Q: The target is the DUF2750 domain-containing protein from Moraxella.

Target sequence: MSNTRLYPVFCLERNIEINDLPKMIDWAYANAGSQTVVILNEEEVRYYESTGLWGIISEETDNWLFGLHEDDWIFDFDIMQNIINAINSKYIKIDQTVGKILFILDYAIANQKSVVFYL

Starting minibinder: SPRYDRINRRLRELPKEARKLFFRLVQAMRYELEDLGLGGTPEARQAILDYAEAYIDAVRAAQ

Co-folded model of the target and the binder:
């Protein structure tokens, strides 16, 4: 049996209200196969905390509390682009999971979506 | 939360370098709390918020 909690990062329509976010998080868990959803396990989220991935998102969104055990909901396309640029500057090699996060951010910019990090 | 929003407004008023240092200190604190098995607890979250207020007060007192 795997460790229990999973952590989605996903695109979301920009007109979803905050009260409906829990339902959309449930949707993300159910749609792990979607190109706009990535699900991380406990080991992965701890690993990316240690390498500073969540710190990049924290700094670029001006959300100092964001990191493991917190969520962030990003609407601003310039912020998404800044995150993309910062990730590419930090990581010499892009693994599959970081690649999916980059795709989700690019997709959100191109399709006028928001992005949720639910950690 | 209203507390977080108030802290965030005060942080934006700090000098750029003091704000950069604060982000790094919180990231380091979060990592250490997680390593100790205290991550995700309400107590850890409150400690981070308390630290943020103390940090802001200390920086402003030095100005």
């Amino acid at each position: 049996m795997s460790n229990t909690r999973l952590y989605p990062v996903f695109c979301l329509e920009r007109n979803i209200e905050i009260n409906d976010l829990p339902k959309m998080i449930d949707w993300a868990y159910a749609n792990a196969g979607s190109q706009t959803v990535v699900i991380l396990n406990e080991e992965e989220v701890r690993y990316y905390e240690s390498t500073g991935l969540w710190g990049i998102i924290s700094e670029e969104t001006d959300n100092w509390l964001f990191g493991l055990h917190e969520d962030d909901w990003i609407f601003d396309f310039d912020i998404m682009q800044n995150i993309i640029n910062a990730i590419n500057s930090k990581y010499i090699k892009i693994d599959q999971t970081v690649g999916k996060i980059l795709f989700i951010l690019d997709y959100a910019i191109a399709n006028q979506k928001s992005v949720v990090f639910y950690l | 939360s209203p507390r977080y929003d108030r802290i965030n407004r005060r942080l934006r008023e700090l000098p750029k370098e003091a704000r950069k240092l604060f982000f790094r200190l919180v990231q380091a604190m979060r990592y250490e709390l997680e390593d100790l098995g205290l991550g995700g607890t309400p107590e850890a979250r409150q400690a981070i918020l308390d630290y943020a207020e103390a940090y802001i007060d200390a920086v402003r007192a030095a100005q």

A: All the structures and binding effects that follow come from computation rather than measurement.

Q: The first step changes the binder's Tyr4 to Met and Arg19 to Gln. What happens?

A: The pair is predicted to diminish binding, so the starting design remains the running best. Tyr4, on helix 1, hydrogen-bonds to target Asn63 and rests against Trp64 and Leu65, while Arg19, on helix 2, forms a salt bridge with target Asp62. Removing the hydroxyl and the charge may cost both polar links, but the variant cannot be placed reliably, and neither change can be singled out.

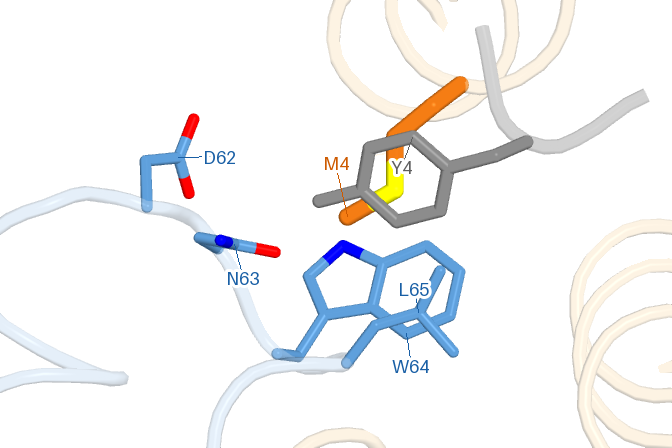
Tyr4 to Met, with the old side chain gray, the new one orange, and target Asp62, Asn63, Trp64 and Leu65 blue. Throughout, dashed lines are the polar contacts of just the one model drawn; the text counts only contacts that most of the models share.

Q: What about Phe23 to Leu, on the binder's helix 2?

A: This variant is predicted to bind worse and is set aside. Phe23 lies against target Ser58, Glu59, Asp62, Asn63 and Trp64. Leucine is also hydrophobic, but probably cannot cover as much surface as the flat ring. The model finds no dependable arrangement for it.

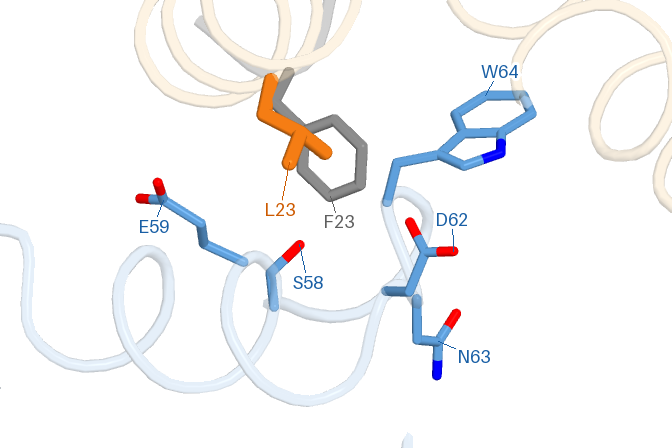
Phe23 to Leu beside target Ser58, Glu59, Asp62, Asn63 and Trp64.

Q: And Leu25 to Glu, on the same helix?

A: Predicted binding is about the same, and the change is not kept. Neither side chain makes lasting contact with the target, which may explain the tolerance. Nearby, binder Gln27 trades a hydrogen bond to target Glu59 for one to the Phe66 backbone.

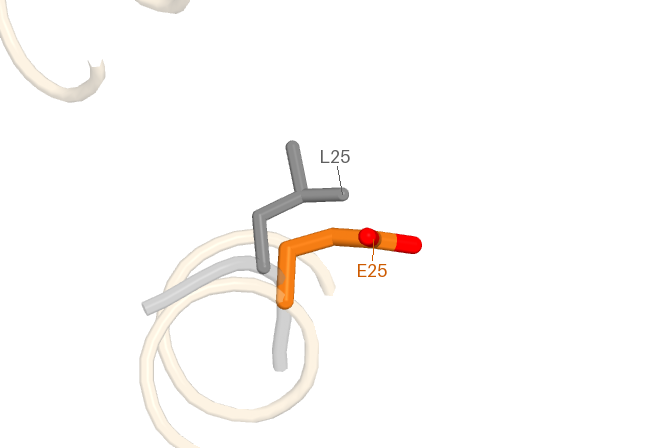
Leu25 to Glu, with no target residue close enough to draw.

Q: Next come Phe22 to Leu and Tyr31 to Thr. How does the binder fare?

A: It is predicted to bind far better, and becomes the running best. Phe22 leans on target Trp64 and Tyr31 on target Ser50, whereas Leu22 has no stable partner and Thr31 only grazes target Glu49. Binder Arg30 gains a hydrogen bond to the backbone of target Phe66 and contact with Leu68, though some hydrogen bonds elsewhere disappear. Smaller side chains may let helix 2 settle differently, but the credit cannot be divided between the changes.

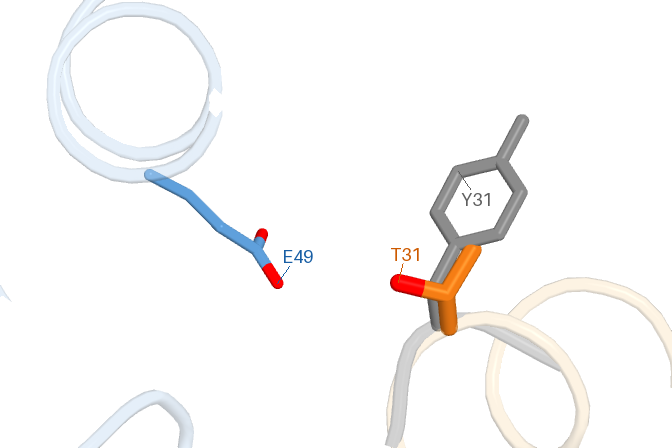
Tyr31 to Thr near target Glu49, with the old binder laid onto the new pose.

Q: On that binder, what do Tyr4 to Arg and Glu34 to Gln do?

A: Together they are predicted to boost binding, and both enter the running best. Like the tyrosine, Arg4 touches target Leu65, but it exchanges hydrogen bonds to Asn63 and the Phe66 backbone for salt bridges with Glu70 and Asp72 and a bond to the Asp71 backbone. Gln34 hydrogen-bonds to target Glu42, where Glu34 faces a like charge, and binder Asp35 now pairs with target Arg46. The charges look better matched, although this step alone cannot show what matters.

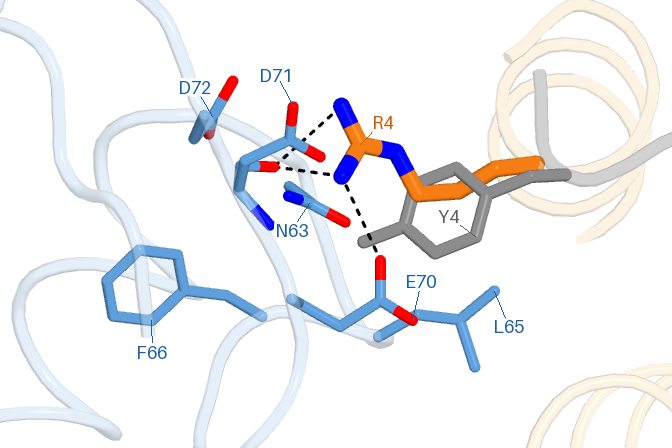
Tyr4 to Arg among target Asn63, Leu65, Glu70, Asp71 and Asp72.

Q: Suppose the binder takes Phe23 to Asp with Arg30 to Met?

A: By the model it is far less likely to bind, and both changes are dropped. In the running best, Phe23 covers target Trp54, Gly55, Ser58 and Trp64. Arg30 hydrogen-bonds to the backbone of target Leu65 and Leu68 and pairs with Glu70. No trustworthy complex emerges for the variant. Aspartate presumably suits the aromatic patch poorly, and methionine cannot supply arginine's polar bonds.

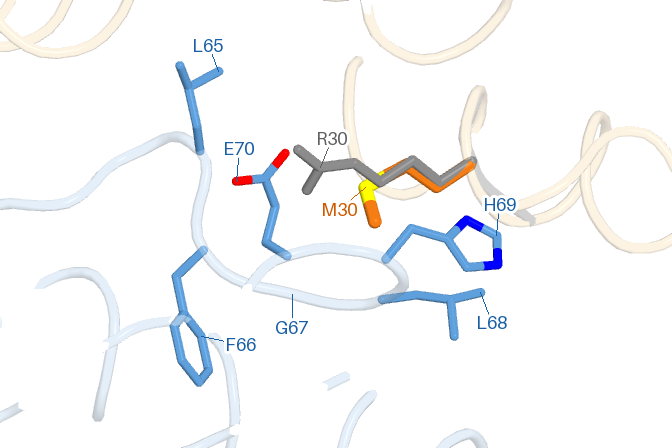
Arg30 to Met near target Leu65 through Glu70, with the variant laid onto the earlier design's pose.

Q: How about binder Lys20 to Asn and Gln34 to His?

A: These are predicted to be harmless but no help, so the running best stands. Lys20 lies against target Trp64, which the shorter asparagine hardly reaches. His34 preserves glutamine's hydrogen bonds to target Glu42 and His69, and binder Arg12 picks up contact with target Trp64, so the interface appears to give up little.

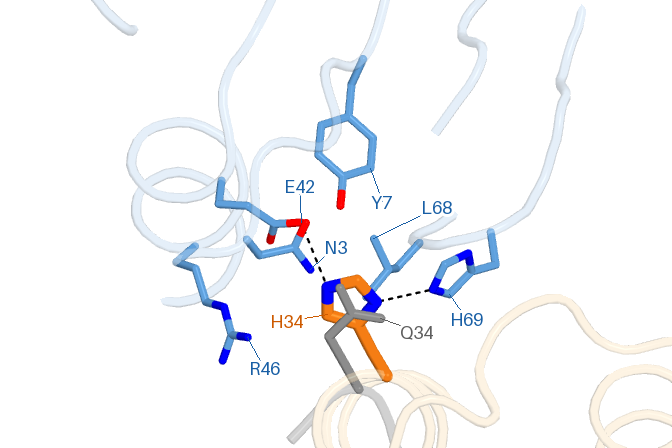
Gln34 to His near target Tyr7, Glu42, Arg46, Leu68 and His69.

Q: What follows from changing binder Arg30 to Tyr?

A: That is predicted to impair binding severely, and arginine stays. Tyrosine touches target Leu68, His69 and Leu119, hydrogen-bonding to His69 and the Leu119 backbone. However, arginine's bonds to the backbone of target Leu65 and Leu68 vanish, along with its salt bridge to Glu70. The likely lesson is that new contacts cannot replace a charged group that grips this loop's backbone.

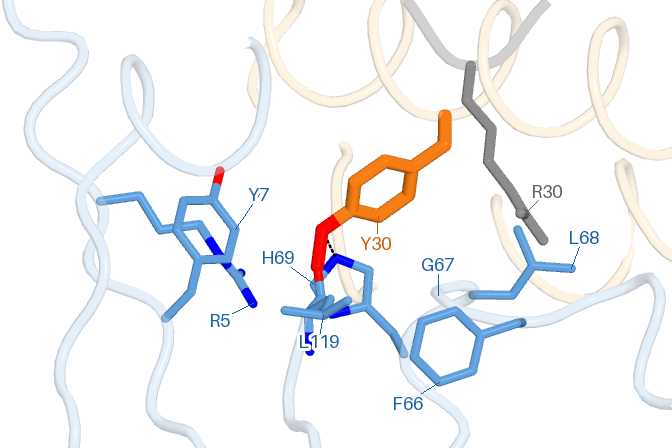
Arg30 to Tyr beside target Phe66, Gly67, Leu68, His69 and Leu119.

Q: And the binder changes Phe23 to Pro and Arg30 to Lys?

A: The combination is predicted to be very harmful and is discarded. Lys30 retains the bonds to the backbone of target Leu65 and Leu68, but not the Glu70 salt bridge. Of phenylalanine's target partners, Pro23 keeps only Trp64, and binder Arg4 loses its salt bridges too. Proline also tends to distort helices, so this step cannot tell whether lysine alone would serve.

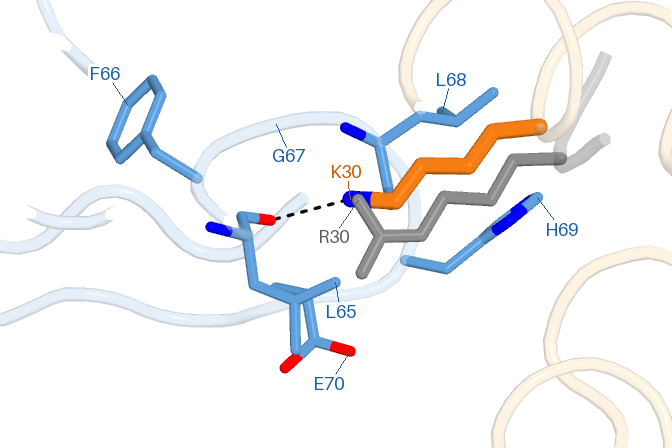
Arg30 to Lys alongside target Leu65 through Glu70.

Q: What does binder Gln34 to Lys do by itself?

A: It leaves predicted binding essentially unchanged, and glutamine is retained. Lysine replaces the hydrogen bonds to target Glu42 and His69 with a salt bridge to Glu42, but also approaches the target's positive Arg46. With both charges nearby, attraction and repulsion may roughly cancel.

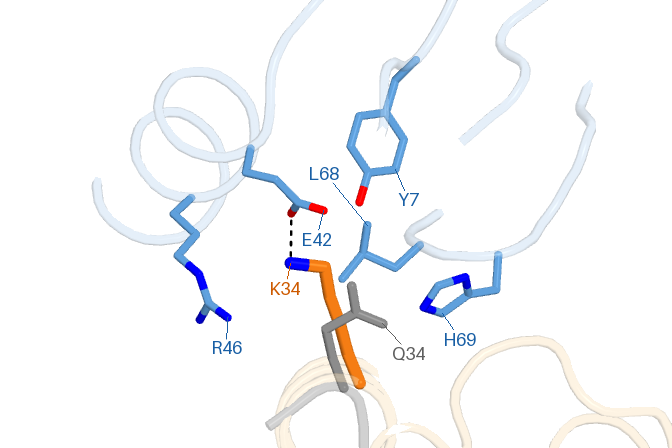
Gln34 to Lys near target Glu42, Arg46, Leu68 and His69.

Q: The next step pairs Arg19 to Val with Gly39 to Ser in the binder. What is the result?

A: This design is predicted to bind much worse and is not carried forward. In the running best, Arg19 rests on target Trp64, and Gly39, in a binder loop, just brushes target His69. The variant's placement is too uncertain for its contacts to explain the drop. Valine is a poor helix former and the loop may need glycine's flexibility, but both ideas are conjecture.

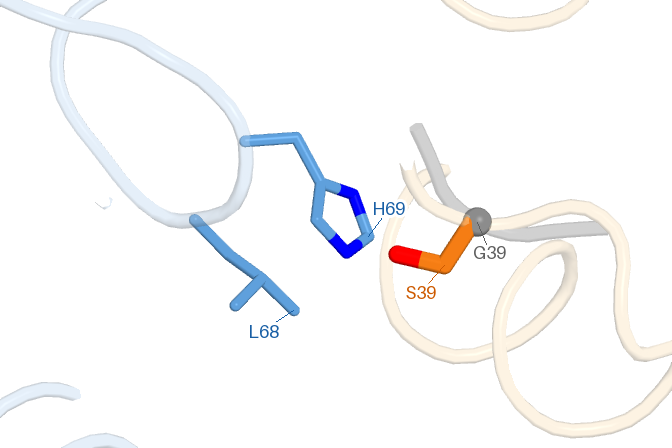
Gly39 to Ser near target Leu68 and His69, with the variant laid onto the earlier design's pose.

Q: What about changing binder Arg4 to Val?

A: The variant is about as likely to bind, by the model, so Arg4 remains. Valine keeps the contact with target Leu65 while giving up the links to Glu70, Asp71 and Asp72. On the binder's helix 3, Arg45 gains contact with target Glu70 and Leu49 with target Leu65. Either these compensate, or the Arg4 salt bridges contribute less than their appearance suggests.

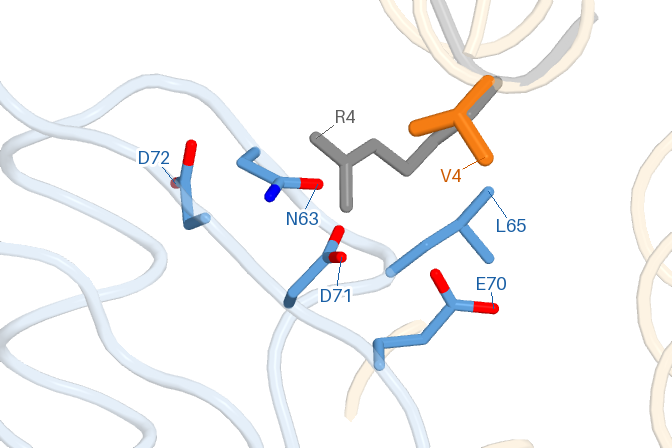
Arg4 to Val among target Asn63, Leu65, Glu70, Asp71 and Asp72.

Q: And Gln34 to Glu, which restores the binder's original residue?

A: It is predicted to be neutral, and the running best holds. Glutamate still touches target Leu68 and hydrogen-bonds to His69, though it meets Glu42 as a like charge. Since this reversal costs little, the earlier gain from Tyr4 to Arg with Glu34 to Gln probably comes mainly from replacing the tyrosine.

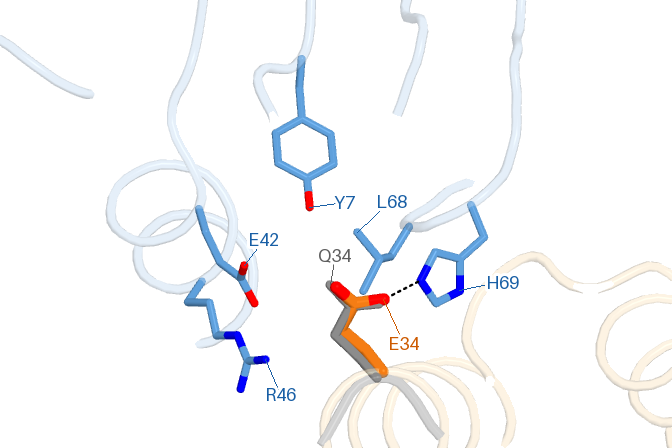
Gln34 to Glu near target Tyr7, Glu42, Arg46, Leu68 and His69.

Q: What if Gln34 to Lys comes with Gly40 to Ser in the binder?

A: Predicted binding hardly shifts, and neither change is adopted. Lys34 forms a salt bridge with target Glu42 and touches His69, in place of glutamine's hydrogen bonds. Gly40 bonds through its backbone to target His69, which Ser40 only skims. Those hydrogen bonds to His69 therefore seem dispensable here.

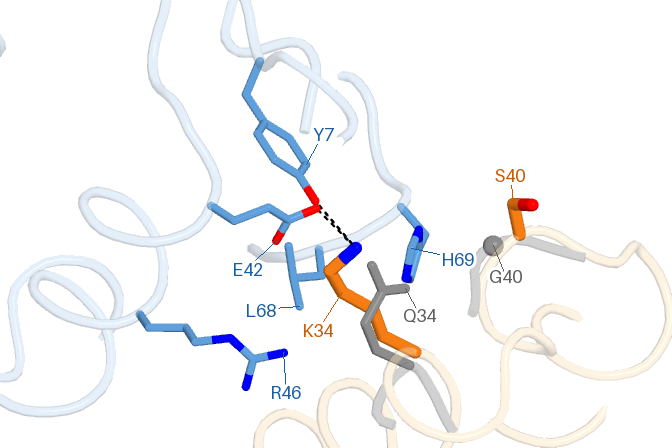
Gln34 to Lys and Gly40 to Ser, with target Glu42, Arg46, Leu68 and His69.

Q: How does the binder respond to Thr31 to Phe?

A: The change is predicted to improve binding and joins the running best. Thr31 offers a hydrogen bond to target Glu49, whereas phenylalanine spreads across Val45, Arg46, Glu49 and Leu68. It plausibly buries a nonpolar patch that includes the carbon stems of the charged residues. The original Tyr31 touches target Ser50 instead, so a ring's value may depend on its hydroxyl or on the surrounding design.

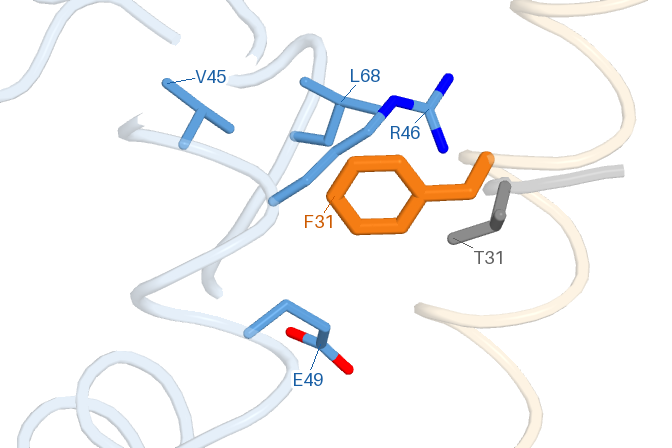
Thr31 to Phe beside target Val45, Arg46, Glu49 and Leu68.

Q: From there, what does binder Arg4 to Glu do?

A: It is predicted to diminish binding, so arginine is kept. Glutamate still touches target Leu65, but loses the hydrogen bond to Asn63 and the salt bridges with Glu70 and Asp72, and brings a negative charge close to Glu70. Because uncharged valine is tolerated in the previous running best, repulsion seems a better explanation than the missing bridges alone.

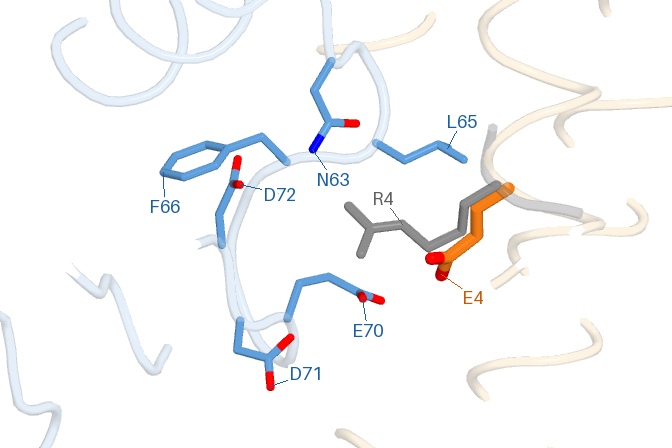
Arg4 to Glu among target Asn63, Leu65, Glu70, Asp71 and Asp72.

Q: And Phe23 to Pro together with Arg45 to Ala in the binder?

A: By the model, this variant is much less likely to bind, and the running best is unchanged. Pro23 touches target Trp64 but leaves Trp54, Gly55 and Ser58, and Ala45 loses arginine's salt bridge with target Glu70. The effects cannot be separated, though every variant lacking Phe23 is predicted to bind worse.

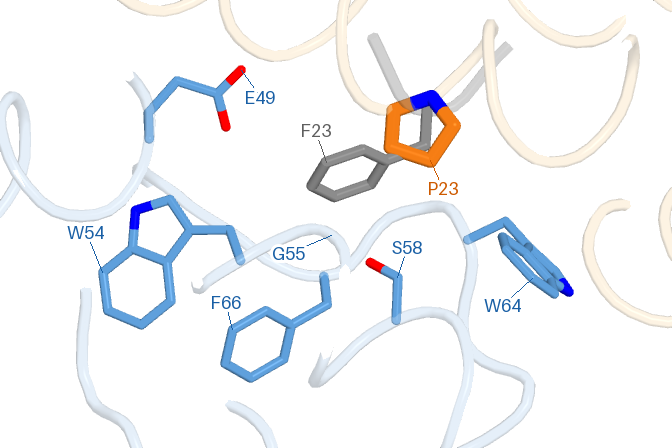
Phe23 to Pro near target Trp54, Gly55, Ser58 and Trp64.

Q: Which design comes out best overall?

A: It is the one carrying Tyr4 to Arg, Phe22 to Leu, Tyr31 to Phe (by way of Thr) and Glu34 to Gln. It is predicted to bind far better than the start, and its interface is modelled with confidence.

Final sequence: SPRRDRINRRLRELPKEARKLLFRLVQAMRFELQDLGLGGTPEARQAILDYAEAYIDAVRAAQ

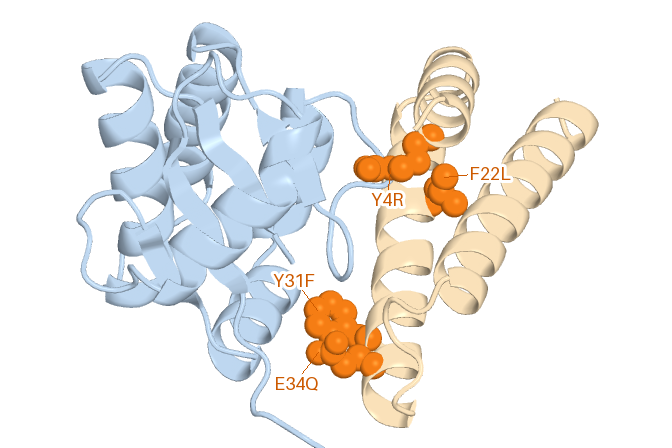
The whole final complex, with the target pale blue, the binder pale orange, and side chains that differ from the start as orange spheres.

Q: So what does this target want from a binder?

A: The predictions favor a helix that presents two aromatic rings and an arginine. Binder Phe23 covers the patch formed by target Trp54, Gly55, Ser58 and Trp64, and binder Phe31 covers target Val45, Arg46, Glu49 and Leu68. Binder Arg30 hydrogen-bonds to the target loop's backbone at Leu65, Phe66 and Leu68 and pairs with Glu70.

Around that core, the predictions allow more freedom. Binder position 4 does well with arginine or valine against target Leu65, position 34 accepts glutamine, histidine, lysine or glutamate, and position 22 needs no ring.

They disfavor a smaller residue at binder position 23, even leucine, as well as tyrosine at position 30 and a negative charge at position 4. Replacing binder Arg19, Gly39 or Arg45 also calls for caution, although each is changed only alongside another residue. A salt bridge gained or lost at the edge often makes little predicted difference, while the ring contacts and the grip on the loop's backbone appear to matter more.